Designing a minibinder against a DUF6314 protein

The target is a DUF6314 domain-containing protein from Rhodobacterales: MPCLDMFAGAWGVERNIEDAKTGQTTRFDGTALFTPDGKGLIYDEEGQMHLPGQPPMHASRRYLWRKVKGGIDVLFDDGRPFHHIGGGTEPQADHICTPDLYQVSYDFGHWPDWRATWRVSGPRKDYVMHSHYRPVAQVLHGTLASEQGLGHSSQSNSKRQNSHNAGGAKNGLYPD

The starting minibinder is: MEDKIEIVEDLLKKAADNPDELDEEDAEEIIKSFEGLADFFTAEMIKILIELARKSGKNLEVKDDFGNKITIYPEKR

Structure prediction before any mutation:
Amino acid sequence: MPCLDMFAGAWGVERNIEDAKTGQTTRFDGTALFTPDGKGLIYDEEGQMHLPGQPPMHASRRYLWRKVKGGIDVLFDDGRPFHHIGGGTEPQADHICTPDLYQVSYDFGHWPDWRATWRVSGPRKDYVMHSHYRPVAQVLHGTLASEQGLGHSSQSNSKRQNSHNAGGAKNGLYPD
Amino acid sequence: MEDKIEIVEDLLKKAADNPDELDEEDAEEIIKSFEGLADFFTAEMIKILIELARKSGKNLEVKDDFGNKITIYPEKR
Repeated sequence: MPCLDMFAGAWGVERNIEDAKTGQTTRFDGTALFTPDGKGLIYDEEGQMHLPGQPPMHASRRYLWRKVKGGIDVLFDDGRPFHHIGGGTEPQADHICTPDLYQVSYDFGHWPDWRATWRVSGPRKDYVMHSHYRPVAQVLHGTLASEQGLGHSSQSNSKRQNSHNAGGAKNGLYPD
Repeated sequence: MEDKIEIVEDLLKKAADNPDELDEEDAEEIIKSFEGLADFFTAEMIKILIELARKSGKNLEVKDDFGNKITIYPEKR
């Protein structure tokens, strides 16, 4: 398993969400950015969600990654525990949000490419989310390459898309 | 918990079926109800939110209890 510092920087993210209850596949493409916060790394993800037959939507989410003995603790952005990434090449974890069960498998065997697979089950949920992370060859100045192509810094842009929506939350999006 | 989800589903169904009956207070109630739900952005719920955005002409920003945020922009004509 990579140590926490090895995640720092920008990652391209491609995600497929396969929903067994509806038979639909949702896609996401975007960027995950890990930045230091004095206690570990802040994971900021943003990008576009694509549902069949619908216009794309902007989606974002934030987690806190903390180095601990034996691995990495992942927290929601308000500090509540989410899950723990243990040692090994393919660590697994669970999170219970009754009545739903969230199970994750990581695959670090092809580092610096890595994957996370979430399986989610419950009375109203039955889906699998596959996420593939790849290093971004450019964009380490706090601006994603696609955003730099638009000509504006995104550092104050925890509200960039949100200012169009009467409020910008900096909290992450969990589309699974 | 099941009652809360069922209430949200009923509100969203009414909004999708009768969008002209939706006022701004109803839209705020729907958005606030999502803040109390964890990971409830299913494809079906997102489609209803997209329809709300289209018919209201307003951007919708919805955040759930896990901190997930979706921003939906109404399509131009």

Every structure and every effect on binding described here is a computed prediction, not a measurement.

The first variant puts E9D, K47F and I50L into the starting binder, our initial template, and is predicted to bind more weakly. In the template, Glu9 forms a salt bridge with target Arg124, Lys47 lies against target Gln54, and Ile50 covers target Gln54 and Met57. The variant cannot be placed reliably on the target, so its contacts offer no explanation.

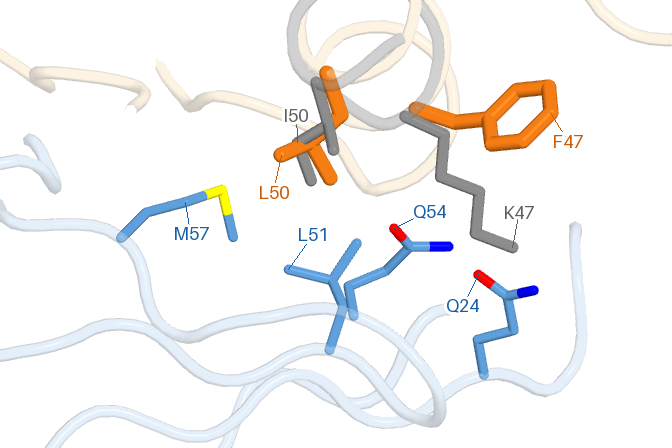
I50L and K47F near target Gln24, Leu51, Gln54 and Met57, with old side chains in gray, new ones in orange and target residues in blue. Each close-up shows one of several predicted models, with close polar atoms joined by dashes; the discussion ignores those that don't recur across predictions.

With F40Q and L60H, computed binding goes down. The binder's Phe40 rests against target Arg124 and Lys125, whereas glutamine reaches only Lys125. The binder moves, and its Ala38 and Asp39 lose their backbone hydrogen bonds to that lysine, so the ring may help seat this loop. Binder position 60 has no stable contact before or after.

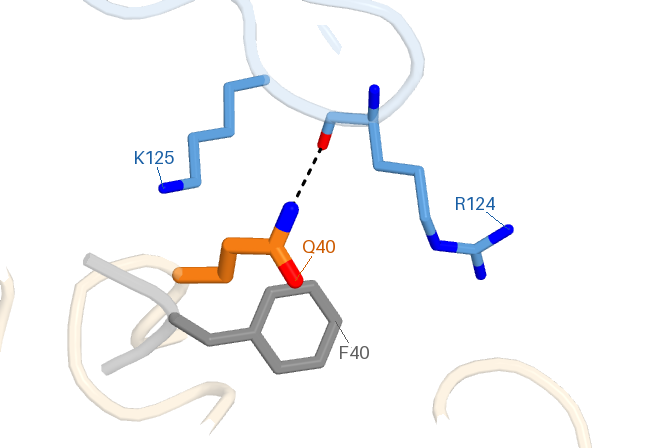
F40Q beside target Arg124 and Lys125, with the old binder overlaid on the new pose.

The combination of I5E, I50S and F66W is predicted to bind more tightly and becomes the template. Binder Trp66 keeps the phenylalanine's contacts with target Phe76, His95, Cys97 and Tyr102 and adds Phe82, plausibly filling this aromatic pocket better. Ser50 gives up target Met57 but hydrogen bonds to target Gln54, while position 5 leaves target Arg124. The binder also resettles, bringing its Ala43 against target Asp19, and no single substitution can take the credit.

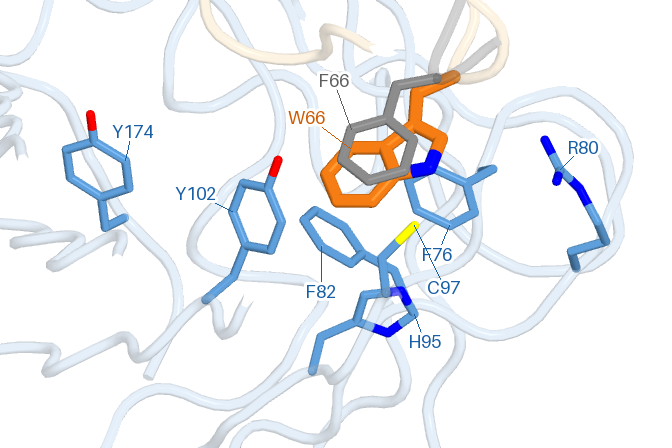
F66W among target Phe76, Phe82, His95, Cys97 and Tyr102.

Computed binding goes up with K13R, K47T and R54Q, and all three are carried forward. Locally it is hard to see why: Thr47 loses the lysine's hydrogen bond to target Gln24, binder Gln54 only grazes target Pro55, and Arg13 has no lasting partner. The gain may come from the accompanying repositioning, which pairs binder Asp39 and Glu44 with target Lys125 and Lys21, respectively, and brings binder Ile46 onto target Met49.

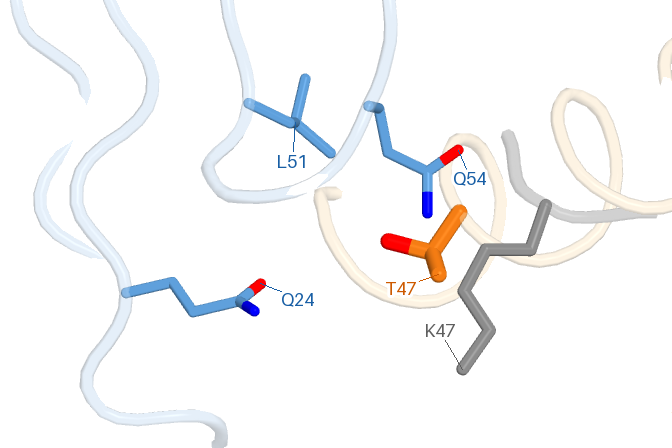
K47T near target Gln24, Leu51 and Gln54, with the old binder overlaid on the new pose.

A27V, E61D and W66Y together are disfavored by the calculation. Binder Tyr66 gains a hydrogen bond to target His95 but no longer reaches Phe82, which suggests that coverage of the pocket matters. However, position 61 also loses a backbone hydrogen bond to Gly172 in the target's tail. Position 27 stays out of the interface.

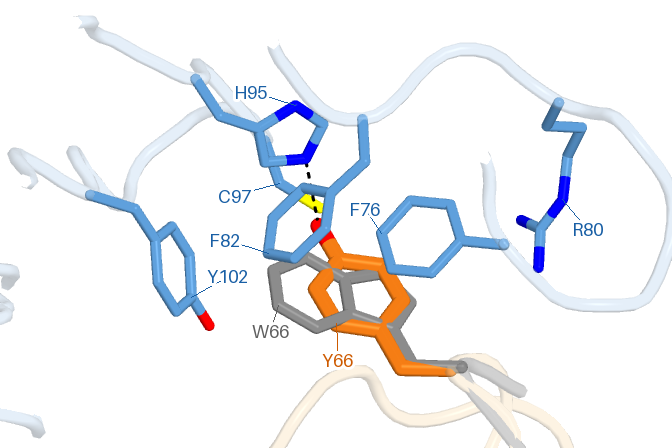
W66Y among target Phe76, Phe82, His95, Cys97 and Tyr102.

The variant with E44K, Q54Y and K69D is predicted to bind much more weakly. Lys44 removes the salt bridge to target Lys21 and could repel it, and Tyr54 loses a light touch on target Pro55. Asp69 retains the main-chain hydrogen bond to target Ser60, yet the binder as a whole adopts a different orientation.

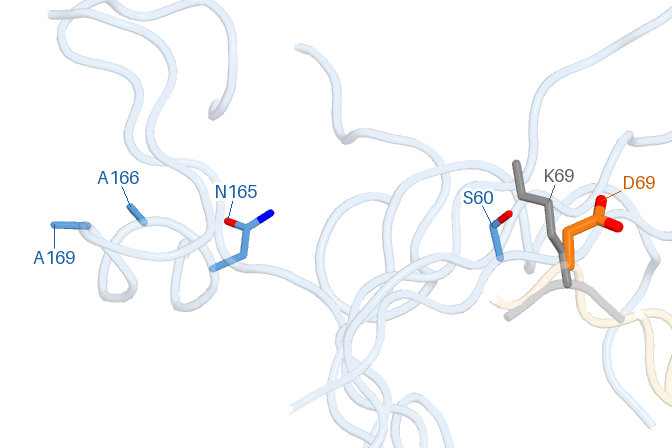
K69D with target Ser60, Asn165, Ala166 and Ala169.

E44F, E61Q and Y73F are predicted to be strongly deleterious as a set. Again the binder loses its salt bridge to target Lys21, here without a charge reversal, along with its backbone bond to target Gly172. Phe73 settles against target His58, but the binder slides and its Ala38 and Asp39 lose their backbone bonds to target Lys125.

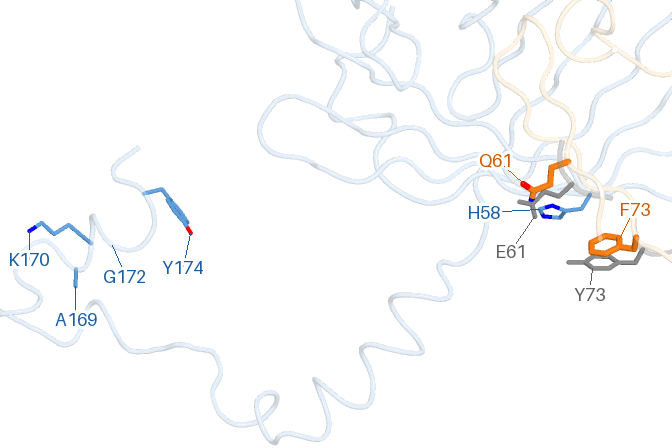
E61Q and Y73F with target His58, Gly172 and Tyr174.

With A43R, W66L and G67D, computed binding goes down sharply. Binder Leu66 keeps only target Phe82 and Tyr102 from the tryptophan's pocket, while adding a backbone bond to Tyr63. Arg43 lies against target Gln54, whereas the alanine met Asp19. Asp67 forms a salt bridge with target Arg80, but the displaced binder loses the one between its Glu9 and target Arg124.

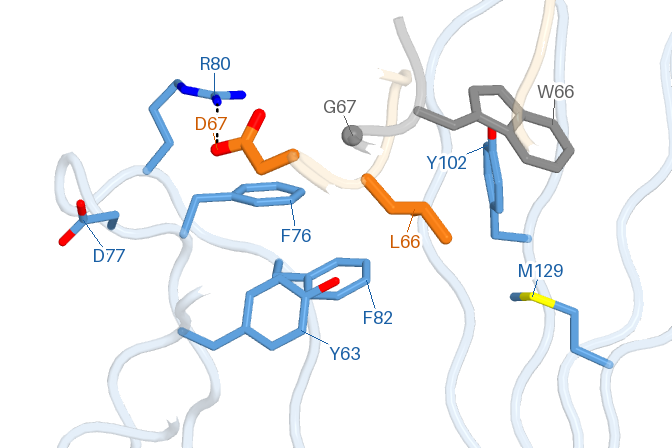
W66L and G67D near target Tyr63, Phe76, Arg80, Phe82 and Tyr102, with the old binder overlaid on the new pose.

The pair I31R and D39S is predicted to be harmful. Binder Asp39 hydrogen bonds to target Tyr102 and Tyr127 and pairs with the charge of Lys125, a setting well suited to a carboxylate. The short, neutral serine keeps only the backbone bond to Lys125. Arg31 also loses the isoleucine's contacts with target Asn171 and Gly172, so the cost may be shared.

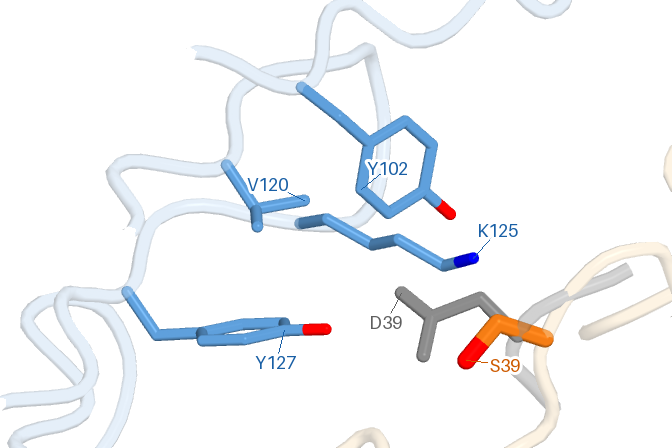
D39S with target Tyr102, Val120, Lys125 and Tyr127.

E6Q, I46V and N68D are predicted to be neutral overall, and the template stays unchanged. Binder Val46 still meets target Met49, Leu51 and Met57, so this hydrophobic patch seems to tolerate a slightly smaller side chain. Gln6 adds a hydrogen bond to target Arg124 without evident net benefit, and Asp68, like the asparagine, only skims the target.

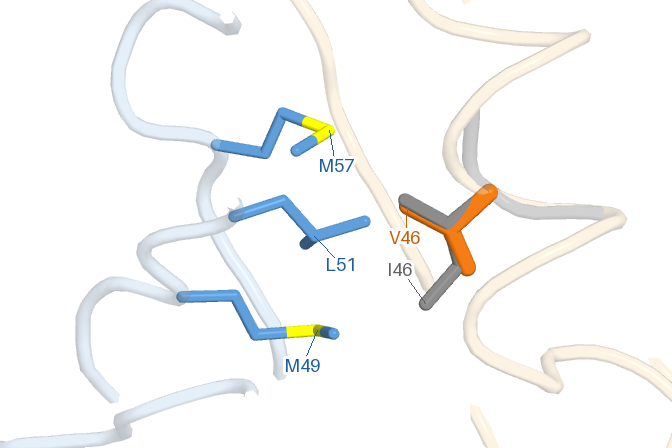
I46V with target Met49, Leu51 and Met57.

The calculation strongly disfavors the set E9K, T47H and W66L. Lys9 replaces a salt bridge with a positive charge beside target Arg124, and Leu66 again lacks the contacts with target Phe76, His95 and Cys97. Either could account for the loss and for the binder's displacement. Binder His47 remains peripheral, as the threonine was.

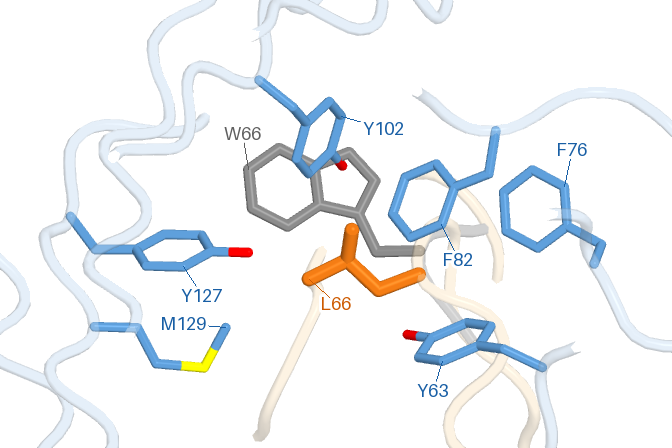
W66L near target Tyr63, Phe76, Phe82 and Tyr102, with the old binder overlaid on the new pose.

A variant carrying I46A, E51V and K69T is predicted to bind more weakly. Binder Ala46 reaches target Met57 but neither Met49 nor Leu51, so alanine is probably too small where valine sufficed. Thr69 preserves the backbone pairing with target Ser60, and Val51 loses only a glancing contact. The binder moves as well, separating its Glu44 from target Lys21.

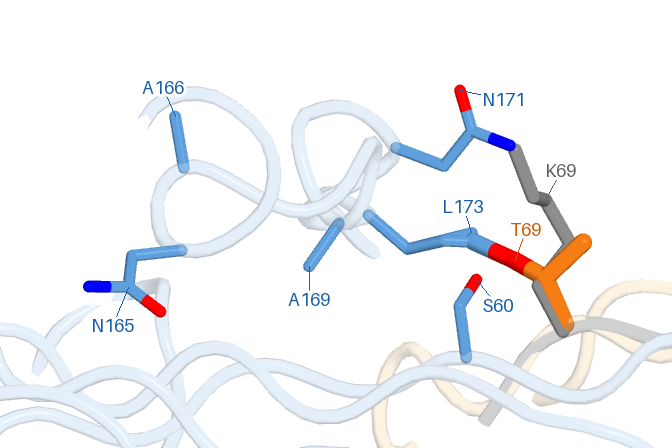
K69T with target Ser60, Asn165, Ala166, Ala169, Asn171 and Leu173.

Computed binding goes down with D3S and I70F. Binder position 3 just brushes target Arg124 either way, while Phe70 extends from target Ala59 onto Met49 and Met57. That extra packing comes with a shift in which binder Ala43, Glu44 and Ile46 lose target Asp19, Lys21 and Met49, respectively, which may outweigh it.

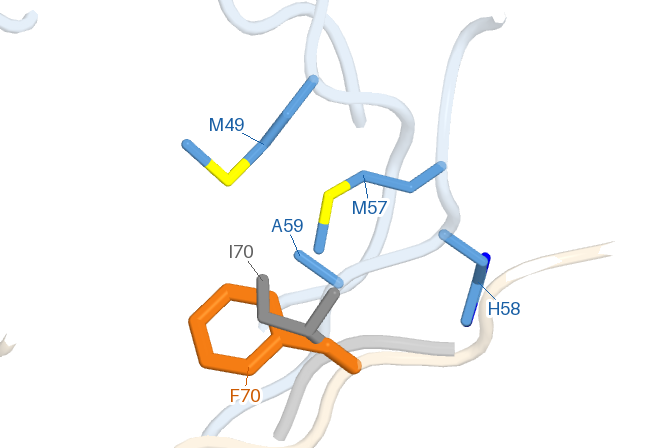
I70F with target Met49, Met57, His58 and Ala59.

I31L, D39N and E75D are predicted to be very harmful together. Binder Asn39 still lies against target Tyr102, but the hydrogen bonds to Tyr102 and Tyr127 and both links to Lys125 disappear. Since asparagine nearly matches aspartate in shape, this points to a need for the carboxylate. Leu31 also lets go of the target's tail, and Asp75 of target Pro55, which may contribute.

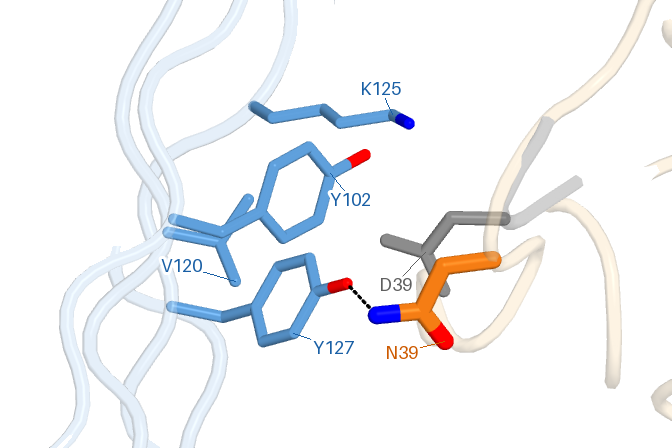
D39N with target Tyr102, Val120, Lys125 and Tyr127.

Pairing I46L with I70F is predicted to be beneficial, and this variant becomes the template. Binder Leu46 covers target Leu51 and Met57, leaving Met49 to binder Phe70, which also keeps target Ala59. The binder's Gln54 gains a hydrogen bond to the target's Gln54. Since I70F was disfavored alongside D3S with Ile46 in place, I infer that leucine and phenylalanine can share the patch without displacing the binder, though neither was tried alone.

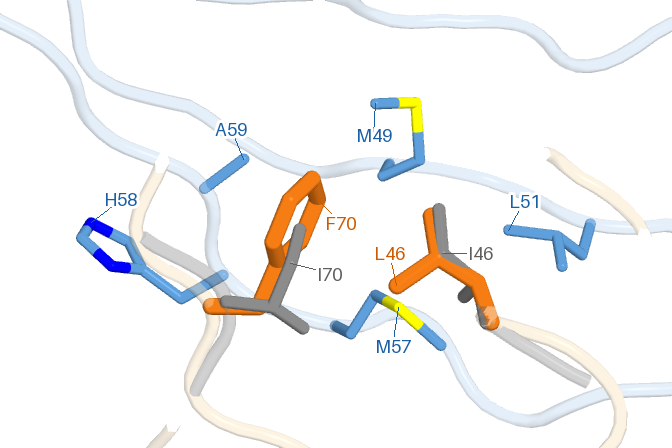
I46L and I70F with target Met49, Leu51, Met57 and Ala59.

With A38D, D39S and K76P, the binder is predicted to bind far more weakly. Its Asp38 meets target Cys97 and loses the backbone bond to Lys125, while its Ser39 retains only faint contact with the aspartate's partners. New packing from binder Phe40, and from Pro76 onto target Pro55, apparently cannot replace that polar network.

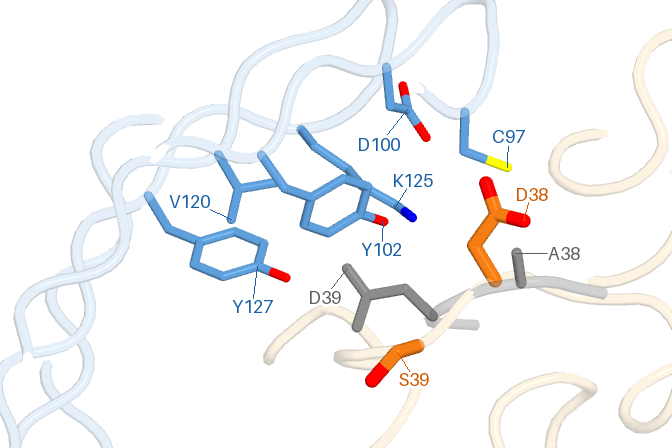
A38D and D39S near target Cys97, Asp100, Tyr102, Lys125 and Tyr127.

D17K with D65G is heavily disfavored by the calculation. Binder Gly65 keeps the backbone bond to target Arg80 but cannot form the salt bridge, and it may loosen the loop that carries Trp66. As the binder moves, its Asp39 parts from target Tyr102. Position 17 has no persistent contact, making D65G the likelier cause, though it is not isolated.

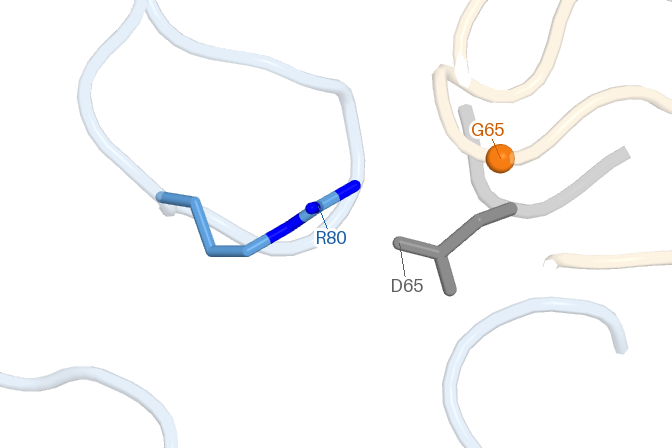
D65G beside target Arg80.

The best design is therefore the template carrying I5E, K13R, I46L, K47T, I50S, R54Q, F66W and I70F. It is predicted to bind far more tightly than the start, with a confidently modelled interface. Its sequence is: MEDKEEIVEDLLRKAADNPDELDEEDAEEIIKSFEGLADFFTAEMLTILSELAQKSGKNLEVKDDWGNKFTIYPEKR

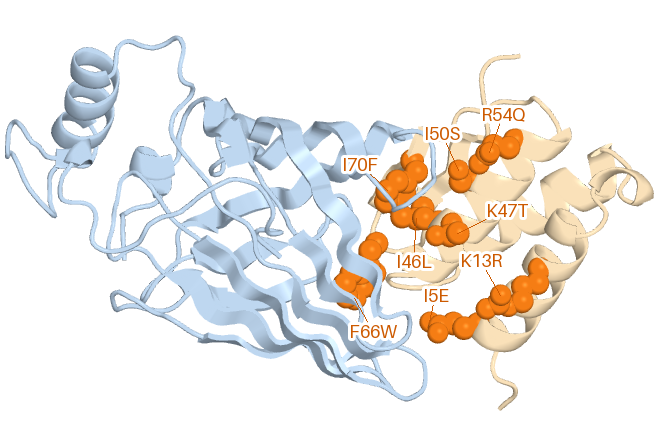
The final complex, with the target in pale blue, the binder in pale orange and side chains that differ from the start as orange spheres.

The predictions favor a binder that fills two nonpolar sites on this target. At binder position 66 they prefer tryptophan, which spans target Phe76, Phe82, His95, Cys97 and Tyr102. Over target Met49, Leu51 and Met57 they prefer a medium aliphatic residue at 46 matched to its neighbor at 70, with Leu46 and Phe70 the best pairing seen. Alongside, binder residues 69 and 71 pair through their backbones with target Ser60 and His58, and polar Ser50 and Gln54 hydrogen bond to the target's Gln54.

Around these sites, the predictions favor acidic binder residues facing the target's basic ones: Asp39 at Lys125 and the adjoining tyrosines, Asp65 at Arg80, Glu44 at Lys21 and Glu9 at Arg124. Because the substitutions came in groups, each preference is an inference. The changes to avoid are those that neutralize or reverse these charges, shrink Trp66, cut position 46 down to alanine, or add bulk that pushes the binder off its existing contacts.